# Substitutions in a minibinder against an unannotated Actinomycetota protein

The target was an unannotated protein from Actinomycetota, possibly a single domain of it.

Target sequence: MGIWECEPGTFTAFRDGFDETAVIVSGRATVTGEDGLVEEVGPGSILATPNNWRGTWVVHETVRKIYNIMYF

Starting binder sequence: GVVRMSREEWIELIRKAIEKLENIPEPPVEVEPDEPGEEGPRSISYDFLKNKVVIRGPSKSLEEAEKEAKEFRKSILEELKKKLKELESQ

Computed backbone of the complex, before any changes:
């Protein structure tokens, strides 16, 4: 388990050898997978990004999330 | 994929996070600067299993990063406690 905060901006992410499940505590972001799936996340959203997931985050309002990571 | 967490699941998760934040000593802080041309927004991660805080984004001194980590820990603890009270009152 961990906690993460990210200020507004754009970045890419890749899940290399792990799954992540995260709950958004506050903020807003648009998360777009490489497969084209677009998800809008805000407080109370649960976001699952499995192993080999690649995507782009666009953070609109500072995001805080609680996450759990499962390694393979 | 995105789903919505139940109220009870929210409460349990937040209580666990508060317990970790209140009972773990202040962890060491690491600064991970972005690669040139791949700069992203400022972010902070606090991993309870690894017991460390990692700060990413524009270049920072270690002293500045340690100050931000202390402020982050305080701020997130306050926010989680407020959220817990809101959920429990529903």
């Amino acid at each position: 388990m961990g906690i993460w905060e990210c200020e507004p901006g754009t970045f890419t992410a890749f899940r290399d050898g792990f799954d992540e499940t995260a709950v958004i505590v506050s903020g807003r972001a648009t998360v777009t997978g490489e497969d084209g799936l677009v998800e809008e996340v805000g407080p109370g959203s649960i976001l699952a990004t499995p192993n080999n997931w690649r995507g782009t985050w666009v953070v609109h309002e500072t995001v805080r999330k609680i996450y759990n990571i499962m390694y393979f | 994929g995105v789903v919505r967490m139940s109220r009870e699941e929210w409460i349990e998760l937040i209580r666990k996070a508060i317990e970790k934040l209140e009972n773990i000593p202040e962890p060491p802080v690491e600064v991970e600067p972005d690669e040139p041309g791949e700069e992203g927004p400022r972010s902070i991660s606090y991993d309870f299993l690894k017991n460390k805080v990692v700060i990413r984004g524009p270049s920072k001194s270690l002293e500045e990063a340690e100050k931000e980590a202390k402020e982050f820990r305080k701020s997130i603890l306050e926010e989680l406690k407020k959220k817990l009270k809101e959920l429990e009152s529903q």

Nothing was measured: all structures and effects on binding are computed predictions.

## The binder's strands and their neighbours

The first step, L21F/Y46K/S75F, seemed in the model to bind far more weakly than the baseline, the starting design. Binder F21 still touched target I3, and K46 kept its backbone pairing with I3. F75 lay against target R64 but could not make the serine's hydrogen bond, and binder F48 lost touch with I3. No single substitution could be blamed.

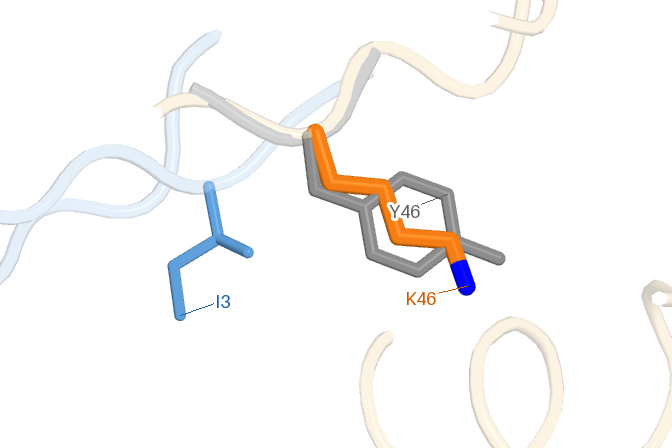
Y46K beside target I3, with the old side chain in gray, the new one in orange and target residues in blue. These views use one predicted model apiece and draw its polar contacts as dashes; the text goes by what most predictions agree on, which may be fewer bonds.

Given G1I/F48M, the binder was expected to fall short of the baseline. M48, in a loop, retained the phenylalanine's contacts with target M1, G2 and I3. At the start of the binder's first strand, however, I1 and V2 no longer made backbone hydrogen bonds to target E39. A branched residue may have disturbed this end of the strand.

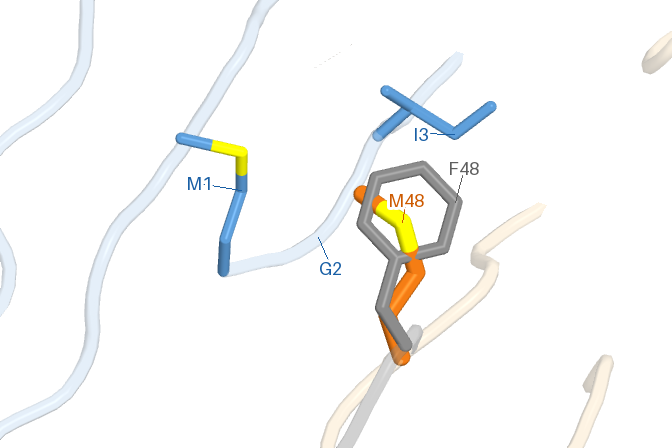
F48M beside target M1, G2 and I3.

If tested, V3G/I24L should come out ahead, by prediction, and it became the baseline. Binder G3 gave up the valine's side-chain contact with target I46 but kept the backbone pairing. Position 24 had no lasting target contact before or after. Elsewhere, binder Y46 gained contact with target I3 and F72 with W4, while S45 replaced D47 as the hydrogen-bond partner of target Y67. Any benefit was probably indirect.

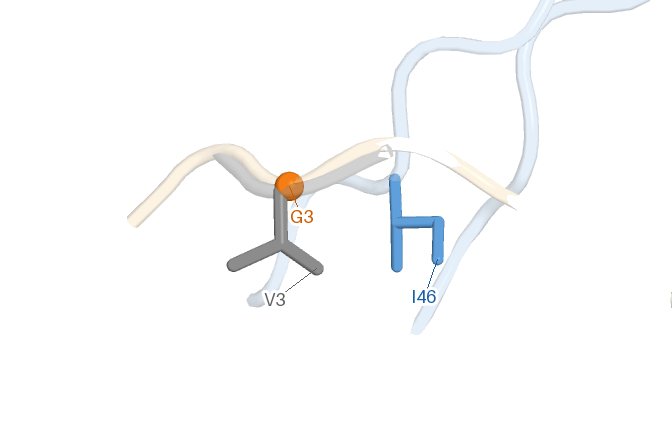
V3G beside target I46.

Applied to this baseline, G1A/Y46A was predicted to be very detrimental. Binder A1 preserved the bonds to target E39 and A48. A46 kept its backbone pairing with target I3 but lost the ring's contact. Both large drops so far had removed this tyrosine, suggesting that its bulk mattered.

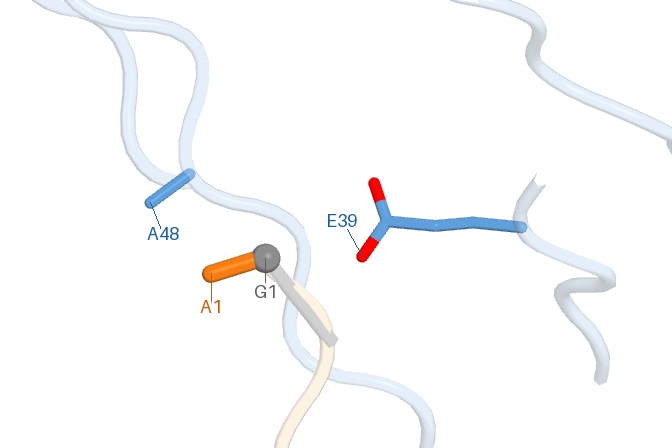
G1A beside target E39 and A48.

In the S43T/S45N/Y46W variant, the modelled hold on the target was about unchanged. Along the binder's third strand, T43 touched target W4 and C6 as serine had, and N45 kept the bond to Y67 while adding contact with W4 and Y67. W46 lost side-chain contact with target I3, so a large ring here may serve mainly to support the binder's own fold.

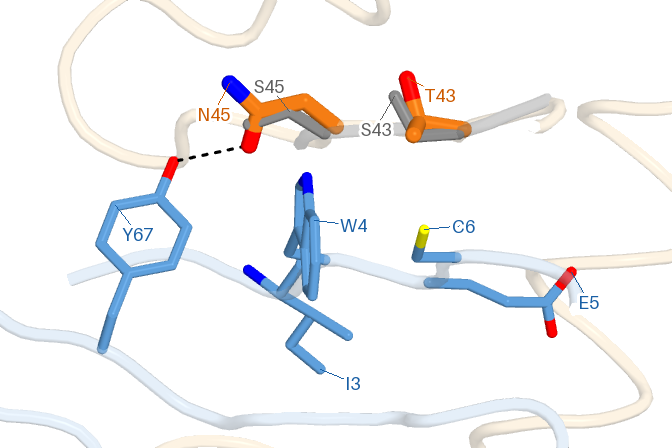
S43T and S45N with target I3, W4, E5, C6 and Y67.

The next change was S45N/I76V, and the predicted hold was neither tighter nor looser. Binder N45 again lay against target W4 and Y67, and the smaller V76, in the second helix, still reached I3 and R64. Binder L21 and Y46 lost contact with I3, and S43 with W4, perhaps offsetting the gain. The baseline stayed.

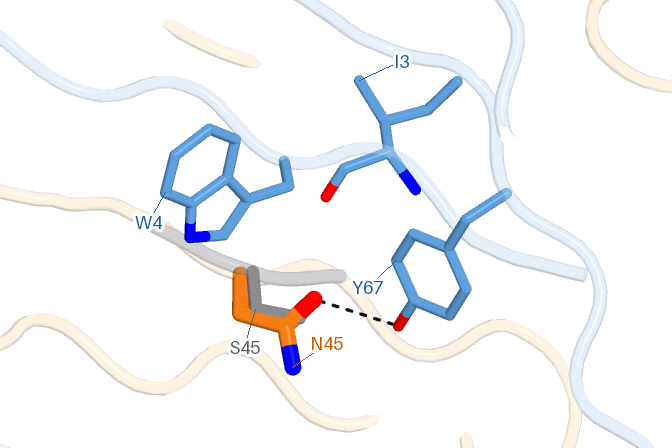
S45N with target I3, W4 and Y67.

## The helices and the target surface from V23 to I66

The A17L/S43E/E79D variant seemed, as modelled, to bind less strongly. Binder L17, in the first helix, made firmer contact with target I66, and E43 added a hydrogen bond to W4. The shorter D79 kept the salt bridge to target R64 but no longer reached V25 or S26. Binder L13, K16 and L21 also lost contacts, so leucine may have crowded the first helix.

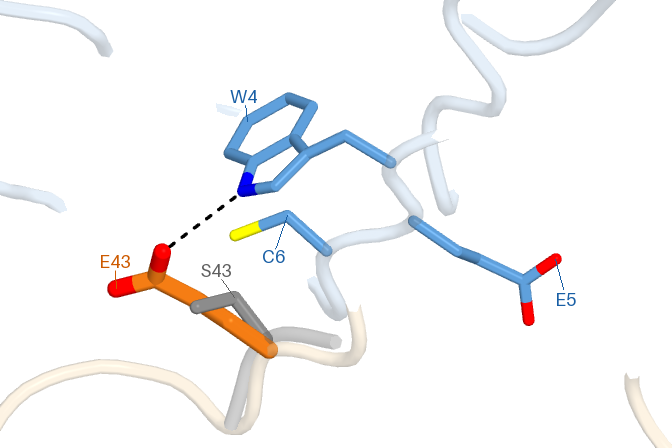
S43E with target W4, E5 and C6.

With G1N/E79Y, binding was expected to fall below the baseline. Binder N1 bonded to target E39 but lost the backbone pairing with A48. Y79 lay against target V25 and S26 and bonded to the V25 backbone, yet gave up the R64 salt bridge and the S26 hydrogen bond. Either set of losses could have cost affinity in the model.

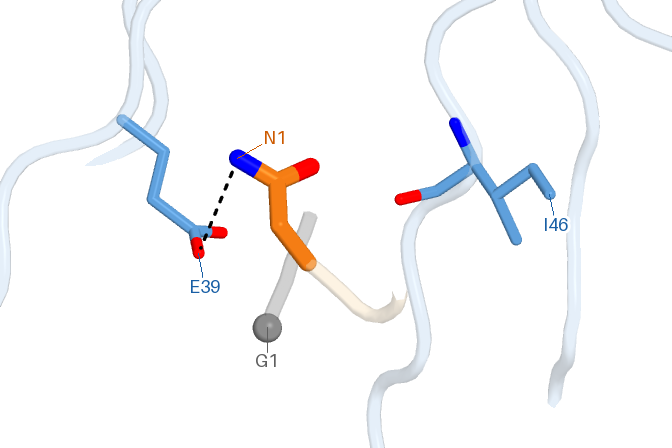
G1N with target E39 and I46.

The prediction for A17V/S45N/I76V was that it would test ahead, and all three substitutions were carried forward. Binder N45 and V76 made the same contacts as before, while V17 settled against target I66, which alanine had only grazed. Since S45N/I76V alone had been level, A17V made the difference in this background. A compact hydrophobic side chain plausibly filled the space beside I66 without pushing L13 and K16 off their contacts.

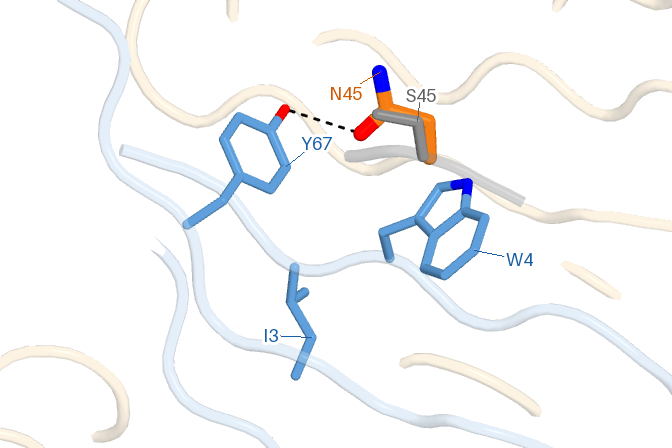
S45N with target I3, W4 and Y67.

On the new baseline, M5V/W10Q/R42K was predicted to be roughly neutral, and was not kept. Binder V5 retained contact with target V23 and the backbone pairing with G44, but lost I46. Q10 gave up the tryptophan's contacts with target V23 and V25 and only brushed G44. K42 held target E7 as arginine had. The contacts did not explain why losing so much hydrophobic surface cost so little.

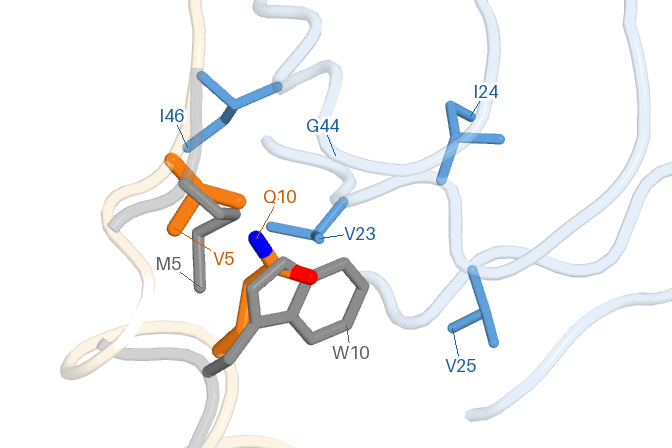
M5V and W10Q with target V23, I24, V25, G44 and I46.

## Around the target's first strand and R64

With N45H/F72A, the computed hold on the target was far weaker. Binder H45 lost the hydrogen bond to target Y67 and only skimmed W4 and Y67. In the second helix, A72 was too short to cover target I3 and E5 as phenylalanine had. Both changes loosened contact with the same target strand, and their shares could not be separated.

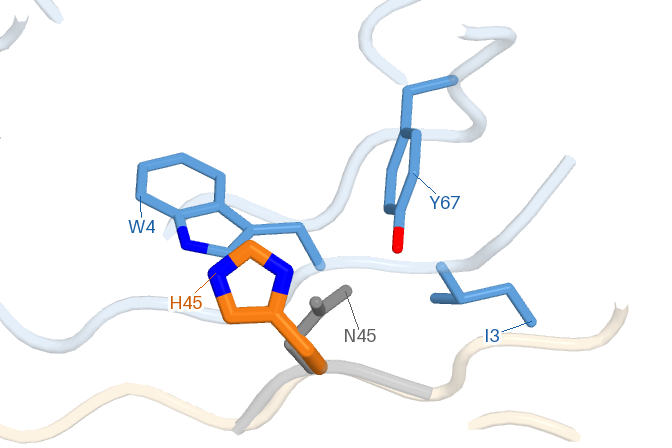
N45H with target I3, W4 and Y67.

For F72M/E79Y, the predicted effect was a looser hold. Binder M72 lost target I3 and scarcely reached E5, suggesting that a flexible chain was a poor substitute for the flat ring. Y79 kept contact with target V25 but bonded to neither S26 nor R64.

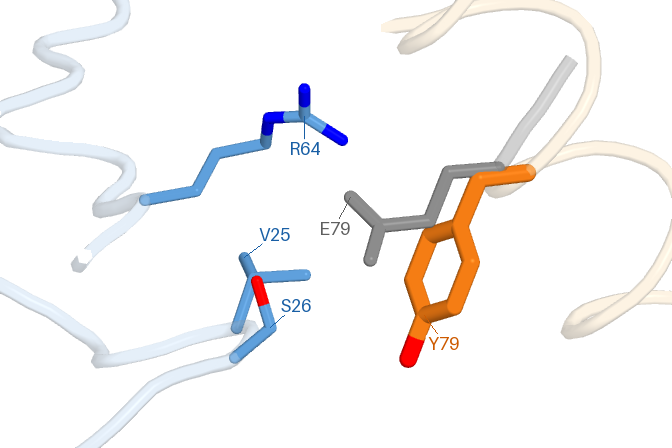
E79Y with target V25, S26 and R64.

S75Q/E79Q seemed in the model to bind about as strongly as the baseline, which was retained. Binder Q75 lost the hydrogen bond to target R64. Q79 still touched V25 and bonded to S26, and exchanged the R64 salt bridge for a hydrogen bond. Glutamate's length and polar tip therefore appeared to matter more than its charge.

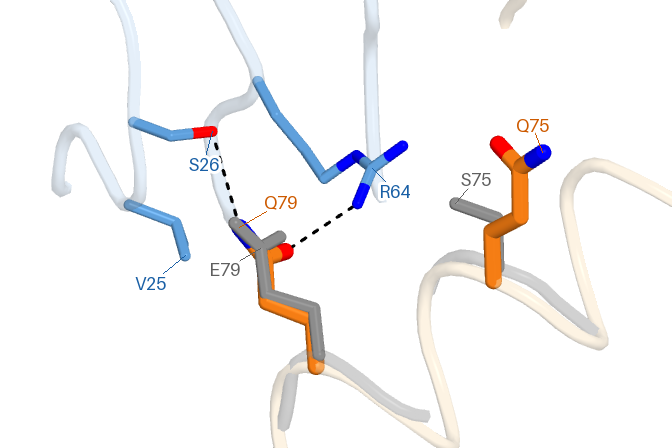
E79Q and S75Q with target V25, S26 and R64.

Given K16Q/F48Y, the variant was expected to fall far short of the baseline. Binder Q16 lost the lysine's contact with target M1, while Y48 kept the phenylalanine's contacts with M1, G2 and I3. These small differences did not account for so large a drop. An awkwardly buried hydroxyl was one possible cause.

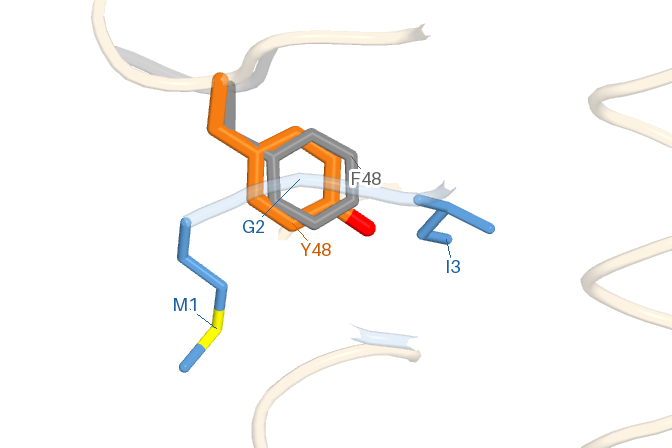
F48Y beside target M1, G2 and I3.

## The binder's N-terminal strand and the helices

R4M/V17K/F72Y was predicted to come out far behind if tested. Binder M4 gained contact with target I46, and Y72 added a hydrogen bond to the I3 backbone. K17, however, left target I66 for M1, the whole binder shifted, and G1 and V2 lost their bonds to target E39 and A48. A charge beside hydrophobic I66 was a plausible trigger, though it was not isolated.

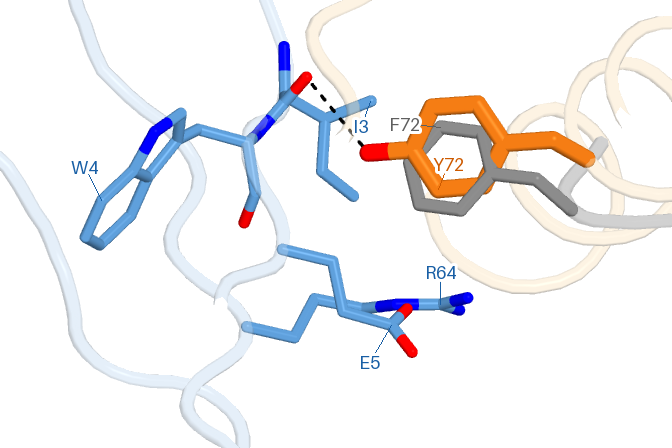
F72Y with target I3, W4, E5 and R64.

V2E/M5R/E79I was predicted to be detrimental to binding. Binder E2 and R5 made no lasting target contact, the backbone pairing with target G44 disappeared, and G1 let go of E39 and A48. E2 may have been repelled by E39, and arginine was chemically ill suited to target V23 and I46. I79 touched target R64 but lost the polar bonds and the V25 contact.

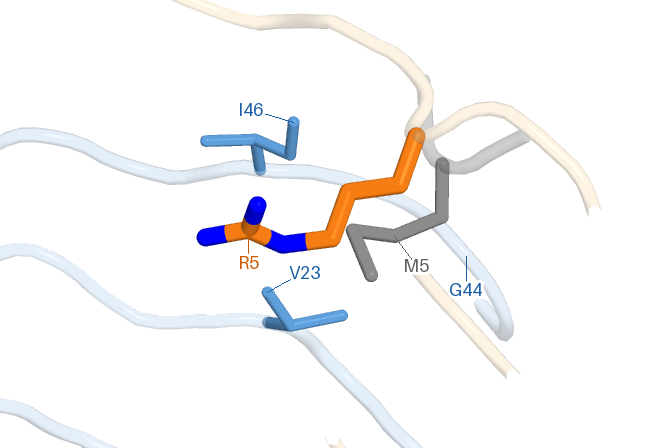
M5R with target V23, G44 and I46.

## What the predictions favor

The best design carried V3G/A17V/I24L/S45N/I76V. It was predicted to bind far better than the start, with a confidently modelled interface.

Final binder sequence: GVGRMSREEWIELIRKVIEKLENLPEPPVEVEPDEPGEEGPRSINYDFLKNKVVIRGPSKSLEEAEKEAKEFRKSVLEELKKKLKELESQ

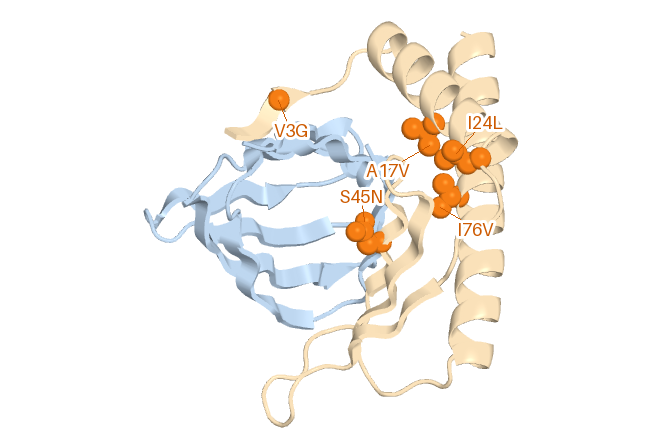
The whole final complex, with the target pale blue, the binder pale orange and side chains that differ from the start as orange spheres.

The predictions favor backbone pairing along two target edges: binder positions 1, 3 and 5 with target A48, I46 and G44, and binder positions 42, 44, 46 and 48 with target E7, E5, I3 and M1. The first edge appears to suit small residues at binder positions 1 and 3 and uncharged, hydrophobic ones at 2 and 5. Around the second, the models favor a large aromatic at 46, phenylalanine at 48 and 72, and asparagine or serine at 45 to bond to target Y67.

The clearest single preference is valine at binder position 17, against target I66. Position 79 appears to need glutamate or glutamine, long enough to bond to both target S26 and R64. Positions 10, 42 and 76 seem more tolerant.

The predictions argue against charges at binder positions 2, 5 and 17, removing the rings at 46 or 72, and shortened or hydrophobic side chains at 79. They also disfavor K16Q/F48Y. Each of these warnings rests on substitutions made in combination.